Substitutions in a minibinder against an ASCH domain-containing protein

The target is an ASCH domain-containing protein: MKGLLIRSPWIDLILEGKKTWEIRGSNTKKRGRIGLIKSGSGIVYGTVNIVESKELTLDEYKNGSHLHCVSSEDTIQLPYKKTYAWVLDNPIIYDTPIPYQHPMGAVIWVDLSKALNIK

The starting minibinder is: GFNYALDMHKALLRSGWKLIGIKSVPDEENPSIRLIQLYYKFKDDSGDDYYAMLEFDKAEPGSSEAKLYFSLDPNDDYGKIDFFELYNLLQ

Computed backbone of the complex, before any changes:
Amino acid sequence: MKGLLIRSPWIDLILEGKKTWEIRGSNTKKRGRIGLIKSGSGIVYGTVNIVESKELTLDEYKNGSHLHCVSSEDTIQLPYKKTYAWVLDNPIIYDTPIPYQHPMGAVIWVDLSKALNIK
Amino acid sequence: GFNYALDMHKALLRSGWKLIGIKSVPDEENPSIRLIQLYYKFKDDSGDDYYAMLEFDKAEPGSSEAKLYFSLDPNDDYGKIDFFELYNLLQ
Repeated sequence: MKGLLIRSPWIDLILEGKKTWEIRGSNTKKRGRIGLIKSGSGIVYGTVNIVESKELTLDEYKNGSHLHCVSSEDTIQLPYKKTYAWVLDNPIIYDTPIPYQHPMGAVIWVDLSKALNIK
Repeated sequence: GFNYALDMHKALLRSGWKLIGIKSVPDEENPSIRLIQLYYKFKDDSGDDYYAMLEFDKAEPGSSEAKLYFSLDPNDDYGKIDFFELYNLLQ
């Protein structure tokens, strides 16, 4: 399972089901269940399902404020030349968050099958 | 003290990122300024590729004006990312 590094407060909004569009400057072909890692914490707080990667027009970005949770006044222009919504559903919050060992050099994605501090 | 592009370059190399290209381009807003763009690639244990570009003023590589960009595909536009967020992940 791959884990996605996300900062507070955005990771909290995903886990609560309030944020279903993660805005990125790159497409992804990853699908299915992914871990959610709070950036800088060394901890996996839960999982979410990634269902698609959708390139957004400016109008879609402006109209998607309730999905990506960026304030409407901050959606005047696209944050990237090519802007993608990584569409998420079915968040799961772990009752006991799981520590992981961050692999040297890893950014955005962490391979949790090797990085989990399980024996 | 901290030397921004110089220290980021060292951190990238020490953590397993590979320098794959160097460009020198004029700044779009002030063409008399020459920018250096260092391009990097990282391959994780699953074989996935990651791309970074470090951009700084050729005359001032230790300046806080250094910028860091990221992409999952070298043919896509690179998107600006938080300089210290990446630096801290590489420590």

All structures and effects on binding described here are computed predictions, not laboratory measurements.

The first mutant is D45S, at a binder loop residue that rests against target K114. It seems to leave predicted affinity intact, so the starting design remains the reference, the best design so far and the base for the next mutant. S45 hydrogen bonds to target D111 while binder S46 switches from D111 to target K2, probably an even trade.

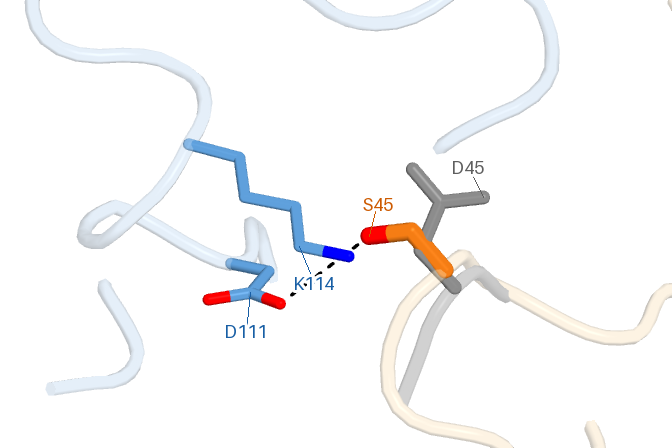
D45S beside target D111 and K114, with the old side chain gray, the new one orange and target residues blue. Throughout, dashed lines are the polar contacts of just the one model drawn; the description keeps to bonds found in a majority of the models.

S15Y and F70M come together. Binder S15 in helix 1 grazes target M104 and G105, and F70 in strand 4 lies against target V107 and I108. The pair likely disfavors complex formation in the model. No reliable pose emerges, so neither substitution can be singled out.

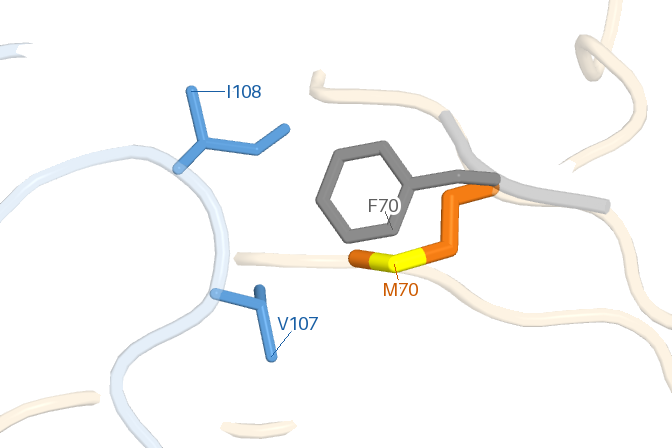
F70M with target V107 and I108.

S46H replaces a loop serine that hydrogen bonds to target D111. In this binder, it reduces predicted binding. The complex cannot be placed with confidence; the bulkier ring may not fit where a small hydroxyl does.

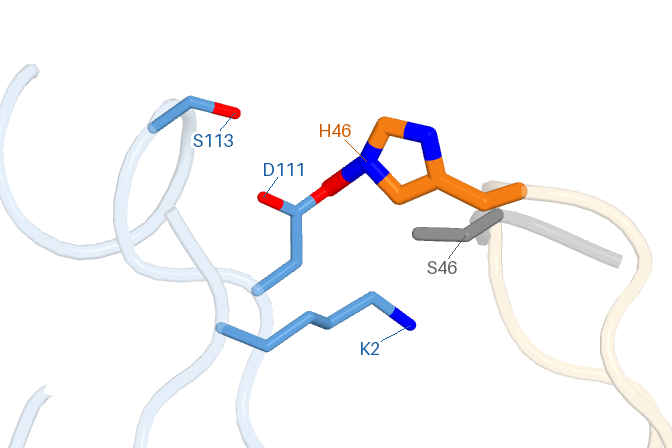
S46H near target K2, D111 and S113.

G79M adds a side chain to a loop glycine that just brushes target Y80. The computed consequence for complex formation is a large loss. The pose is uncertain, but the loop may need glycine's small size or backbone freedom.

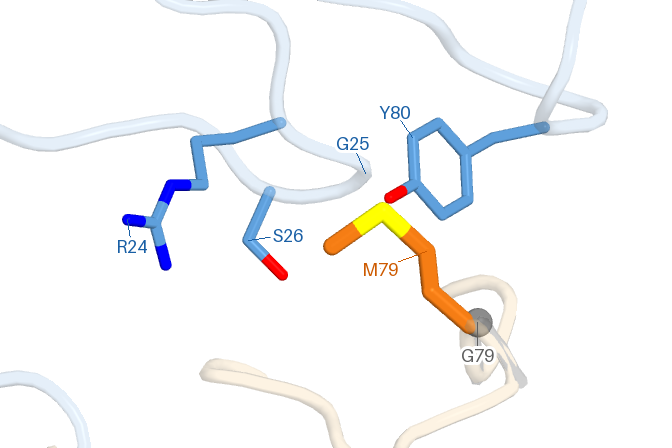
G79M overlaid on the reference pose, with target R24, G25, S26 and Y80.

L86A shortens a helix 2 leucine that sits against target V107. It seems to enhance predicted affinity greatly, and this mutant becomes the reference. A86 hardly reaches V107, but binder E28 gains a salt bridge to target K81 and the S46 backbone bonds to target D111, while binder W17 and L72 lose some packing. Removing bulk may let the whole binder settle better.

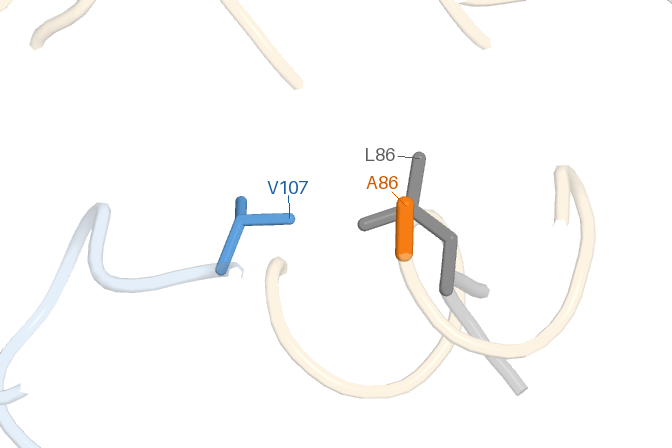
L86A next to target V107.

S15T changes the serine near target M104 and G105, and D44N neutralizes a strand 2 aspartate that pairs with target K2 but lies close to the like-charged D111. Together they likely leave modelled complex formation unaffected, and neither is kept. T15 now presses on M104 while N44 loses the salt bridge, changes that may cancel.

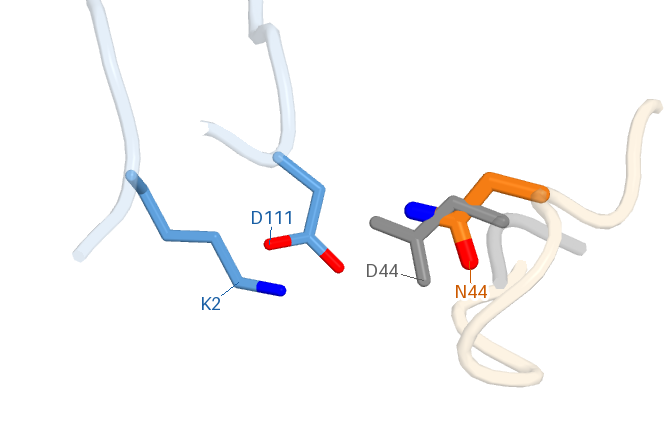
D44N with target K2 and D111.

D44W and D45K replace both the aspartate paired with target K2 and its neighbor against target K114. In this binder, they sharply reduce expected binding. There is no dependable pose, though trading two acids for a bulky ring and a positive charge plausibly suits these target lysines poorly.

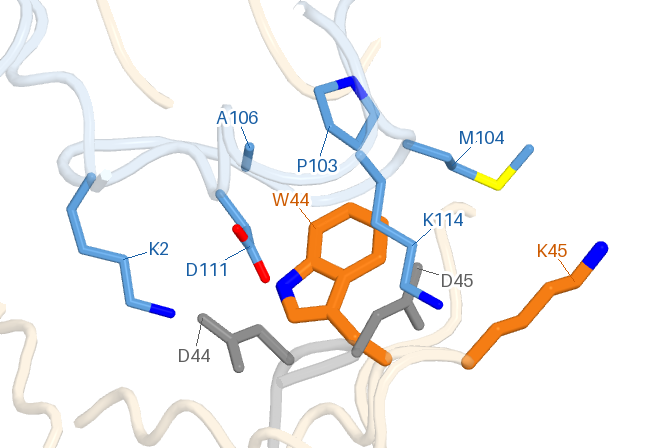
D44W and D45K among target K2, M104, D111 and K114.

D44N next appears alone, again at the aspartate between target K2 and D111. The predicted result for complex formation is a large loss. N44 only skims K2, and binder D48 loses its packing there. The salt bridge therefore seems valuable, and S15T probably offset its loss earlier.

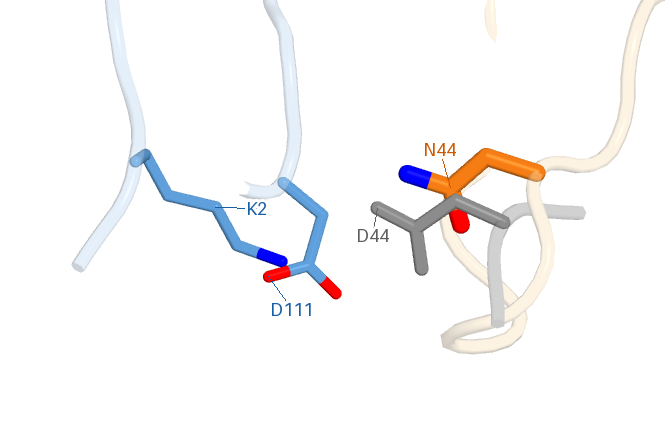
D44N alone, with target K2 and D111.

S46D puts an acid in place of the loop serine, which now hydrogen bonds to target K2 and D111. It seems to diminish predicted affinity greatly. D46 forms a salt bridge with K2 but sits near the negative D111, and the pose shifts. As with histidine, losing serine's compact bonding to D111 may be the cost.

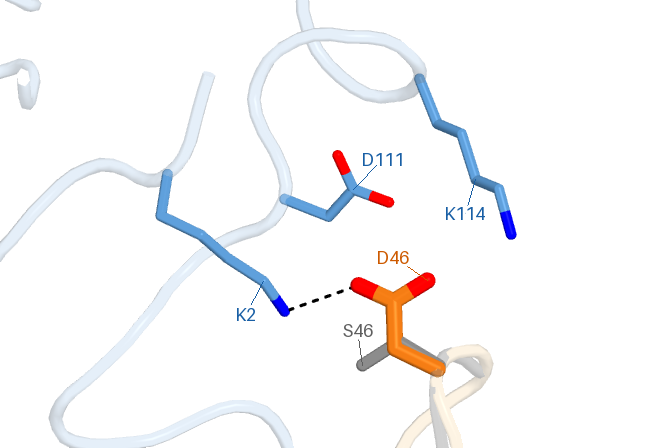
S46D with target K2, D111 and K114, the reference binder overlaid on the new pose.

D77Y replaces a loop aspartate that forms a salt bridge with target K82. It likely favors complex formation in the model, and joins L86A in the reference. Y77 lies along both target K81 and K82, suggesting that a ring against their long hydrocarbon stems is worth more here than the charge pair.

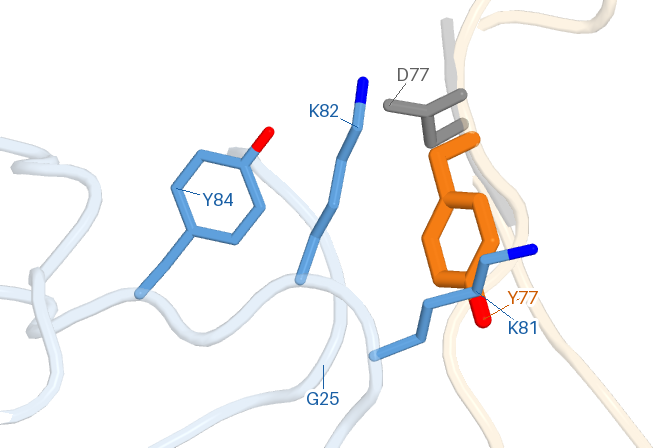
D77Y with target G25, K81, K82 and Y84.

F42Y adds a hydroxyl to the strand 2 ring that covers target M104 and G105. In this binder, it strongly reduces computed binding. Y42 keeps that packing and adds a hydrogen bond to the M104 backbone, so its contacts do not explain the loss.

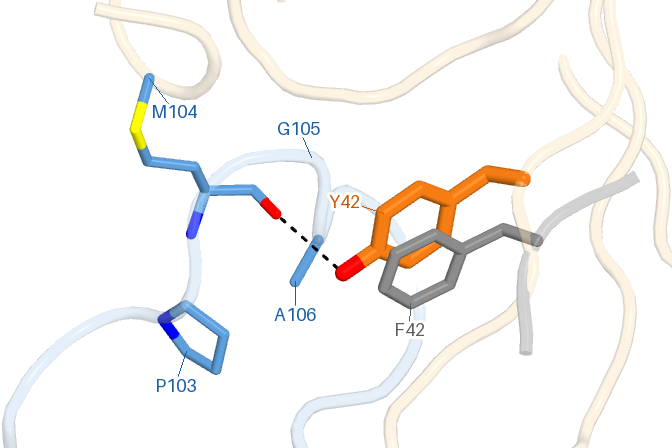
F42Y against target P103, M104, G105 and A106.

D82H and A86S alter a loop aspartate paired with target R7 and the helix 2 alanine, now in contact with target V107. Their predicted consequence for complex formation is a large loss. No trustworthy pose results. Removing the charge, placing a hydroxyl beside valine, or both could be responsible.

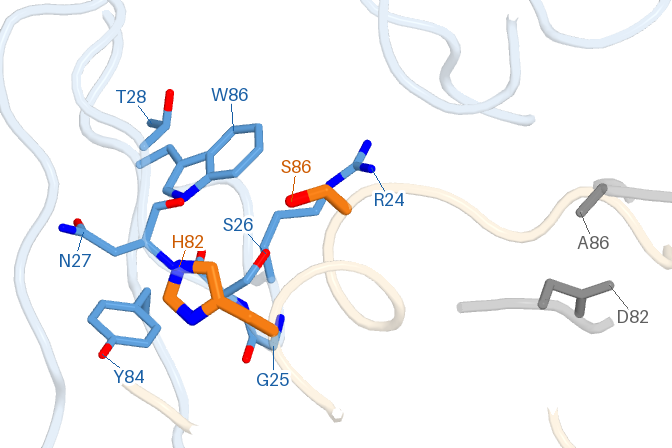
D82H and A86S overlaid on the reference pose, with target R24 to T28, Y84 and W86.

Y50Q replaces the strand 3 tyrosine lying on target W109, and K80W a loop lysine at the edge of target Y80. The pair seems to diminish predicted affinity greatly. Q50 hydrogen bonds to the backbone of target I108 and W109, while W80 finds no stable partner. Lost aromatic packing may contribute, but the two effects cannot be separated.

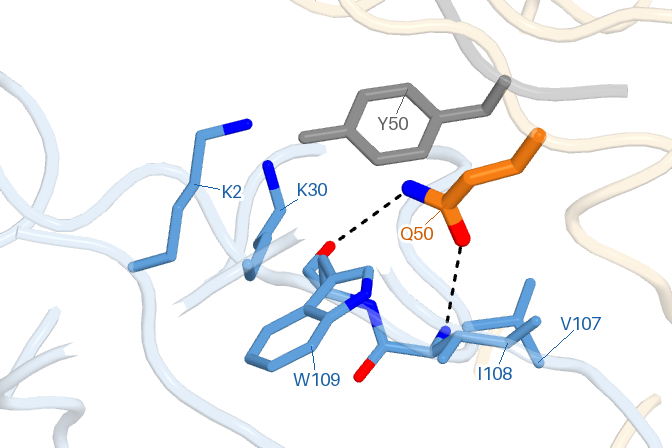
Y50Q with target K30, I108 and W109.

L89P changes a helix 2 leucine nestled among target L5, H102 and V107. It likely disfavors modelled complex formation by a wide margin. The pose is unreliable; proline lacks a backbone amide hydrogen and probably distorts the helix end.

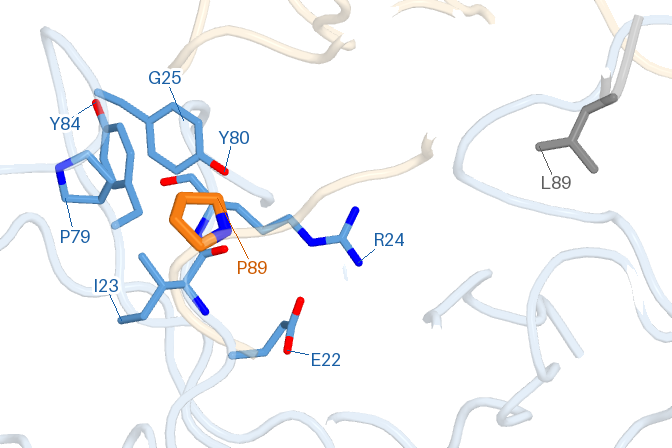
L89P overlaid on the reference pose, with target E22 to G25, P79, Y80 and Y84.

Y50D exchanges the tyrosine on target W109 for a short acid. In this binder, it sharply reduces predicted binding. D50 makes no lasting target contact, and apparently nothing in this mutant makes up for the missing ring.

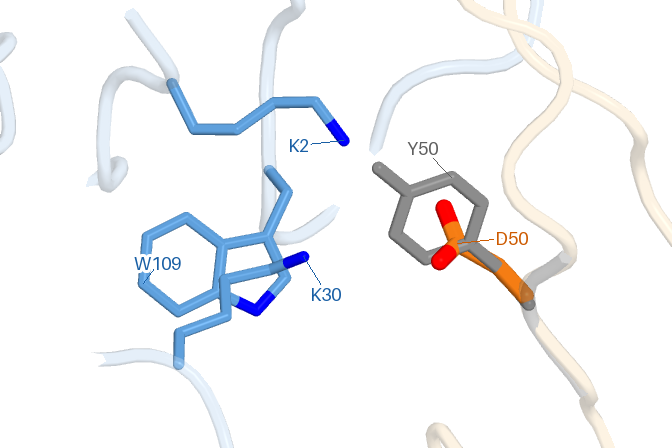
Y50D with target K2, K30 and W109.

D45S returns at the aspartate against target K114, together with L72E at a loop leucine touching target T28 and K30. The computed consequence for complex formation is a gain, and both enter the reference. E72 hydrogen bonds to target T28 and W109 and forms a salt bridge with K30, which binder D48 gives up. S45 bonds to target D111. Since D45S alone was neutral, L72E is the likelier contributor, although that comparison used an earlier reference.

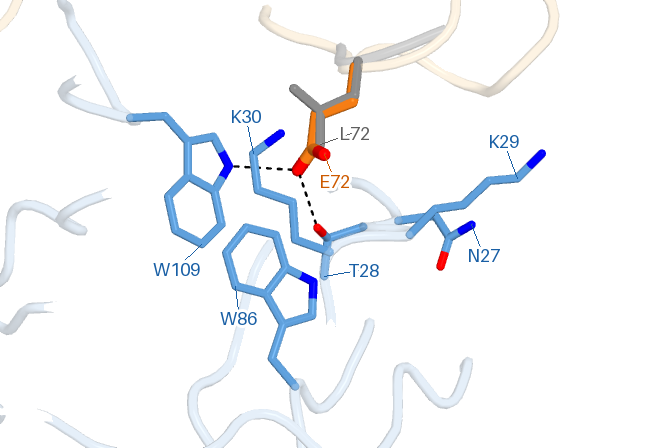
L72E with target T28, K29, K30 and W109.

L89N puts an amide in place of the leucine against target L5, H102 and V107. It seems to leave predicted affinity intact and is not kept. N89 hydrogen bonds through its backbone to H102 and also bonds to the V107 backbone, which may repay the lost packing.

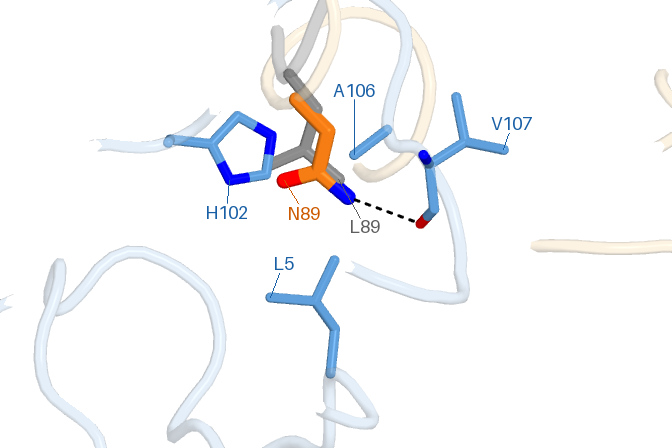
L89N with target L5, H102, A106 and V107.

Y50E and F70Y change the tyrosine contacting target K30 and W109 and the phenylalanine spanning target V107 to W109. The pair likely leaves modelled complex formation unaffected, and the reference stands. E50 scarcely meets W109, and Y70 retains only I108. These contacts do not explain the contrast with Y50D, though Y70 or the E72 now bonded to W109 might compensate.

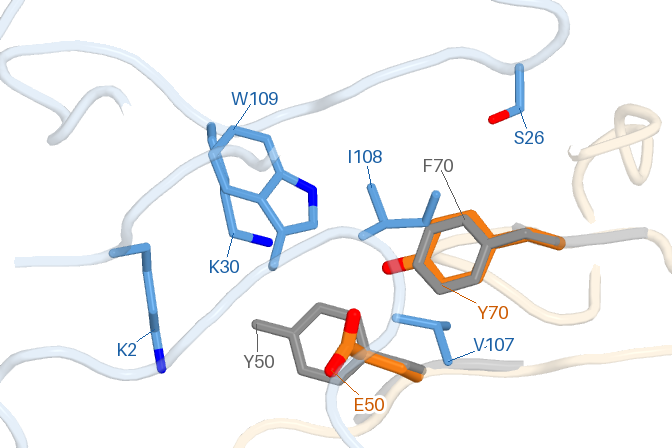
Y50E and F70Y with target K30, V107, I108 and W109.

The best design overall carries D45S, L72E, D77Y and L86A, and is predicted to bind far better than the start, with a confidently modelled interface: GFNYALDMHKALLRSGWKLIGIKSVPDEENPSIRLIQLYYKFKDSSGDDYYAMLEFDKAEPGSSEAKLYFSEDPNDYYGKIDFFEAYNLLQ

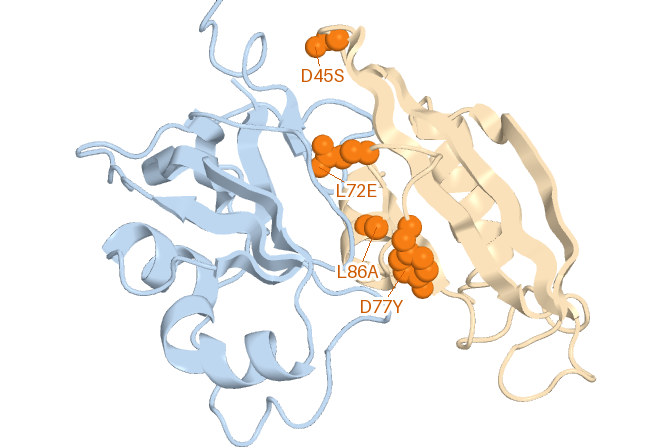
The final complex, with the target pale blue, the binder pale orange and side chains that differ from the start as orange spheres.

The predictions favor a binder that covers target M104 to W109 with largely nonpolar side chains: F42, Y50, F70, L89 and L90. Position 86 does best small, as alanine, and position 42 without a hydroxyl. Position 89 accepts asparagine, while loss of the ring at 50 is tolerated only in a mutant that also has Y70 and E72.

Around that patch, they favor binder acids facing target bases, with D44 and D48 at K2, E72 at K30, and D82 and E85 at R7. Serine suits binder position 46 beside target D111, and tyrosine suits position 77 along target K81 and K82. They argue against neutralizing D44 on its own, histidine or aspartate at 46, aspartate at 50, methionine in place of G79, and proline at 89.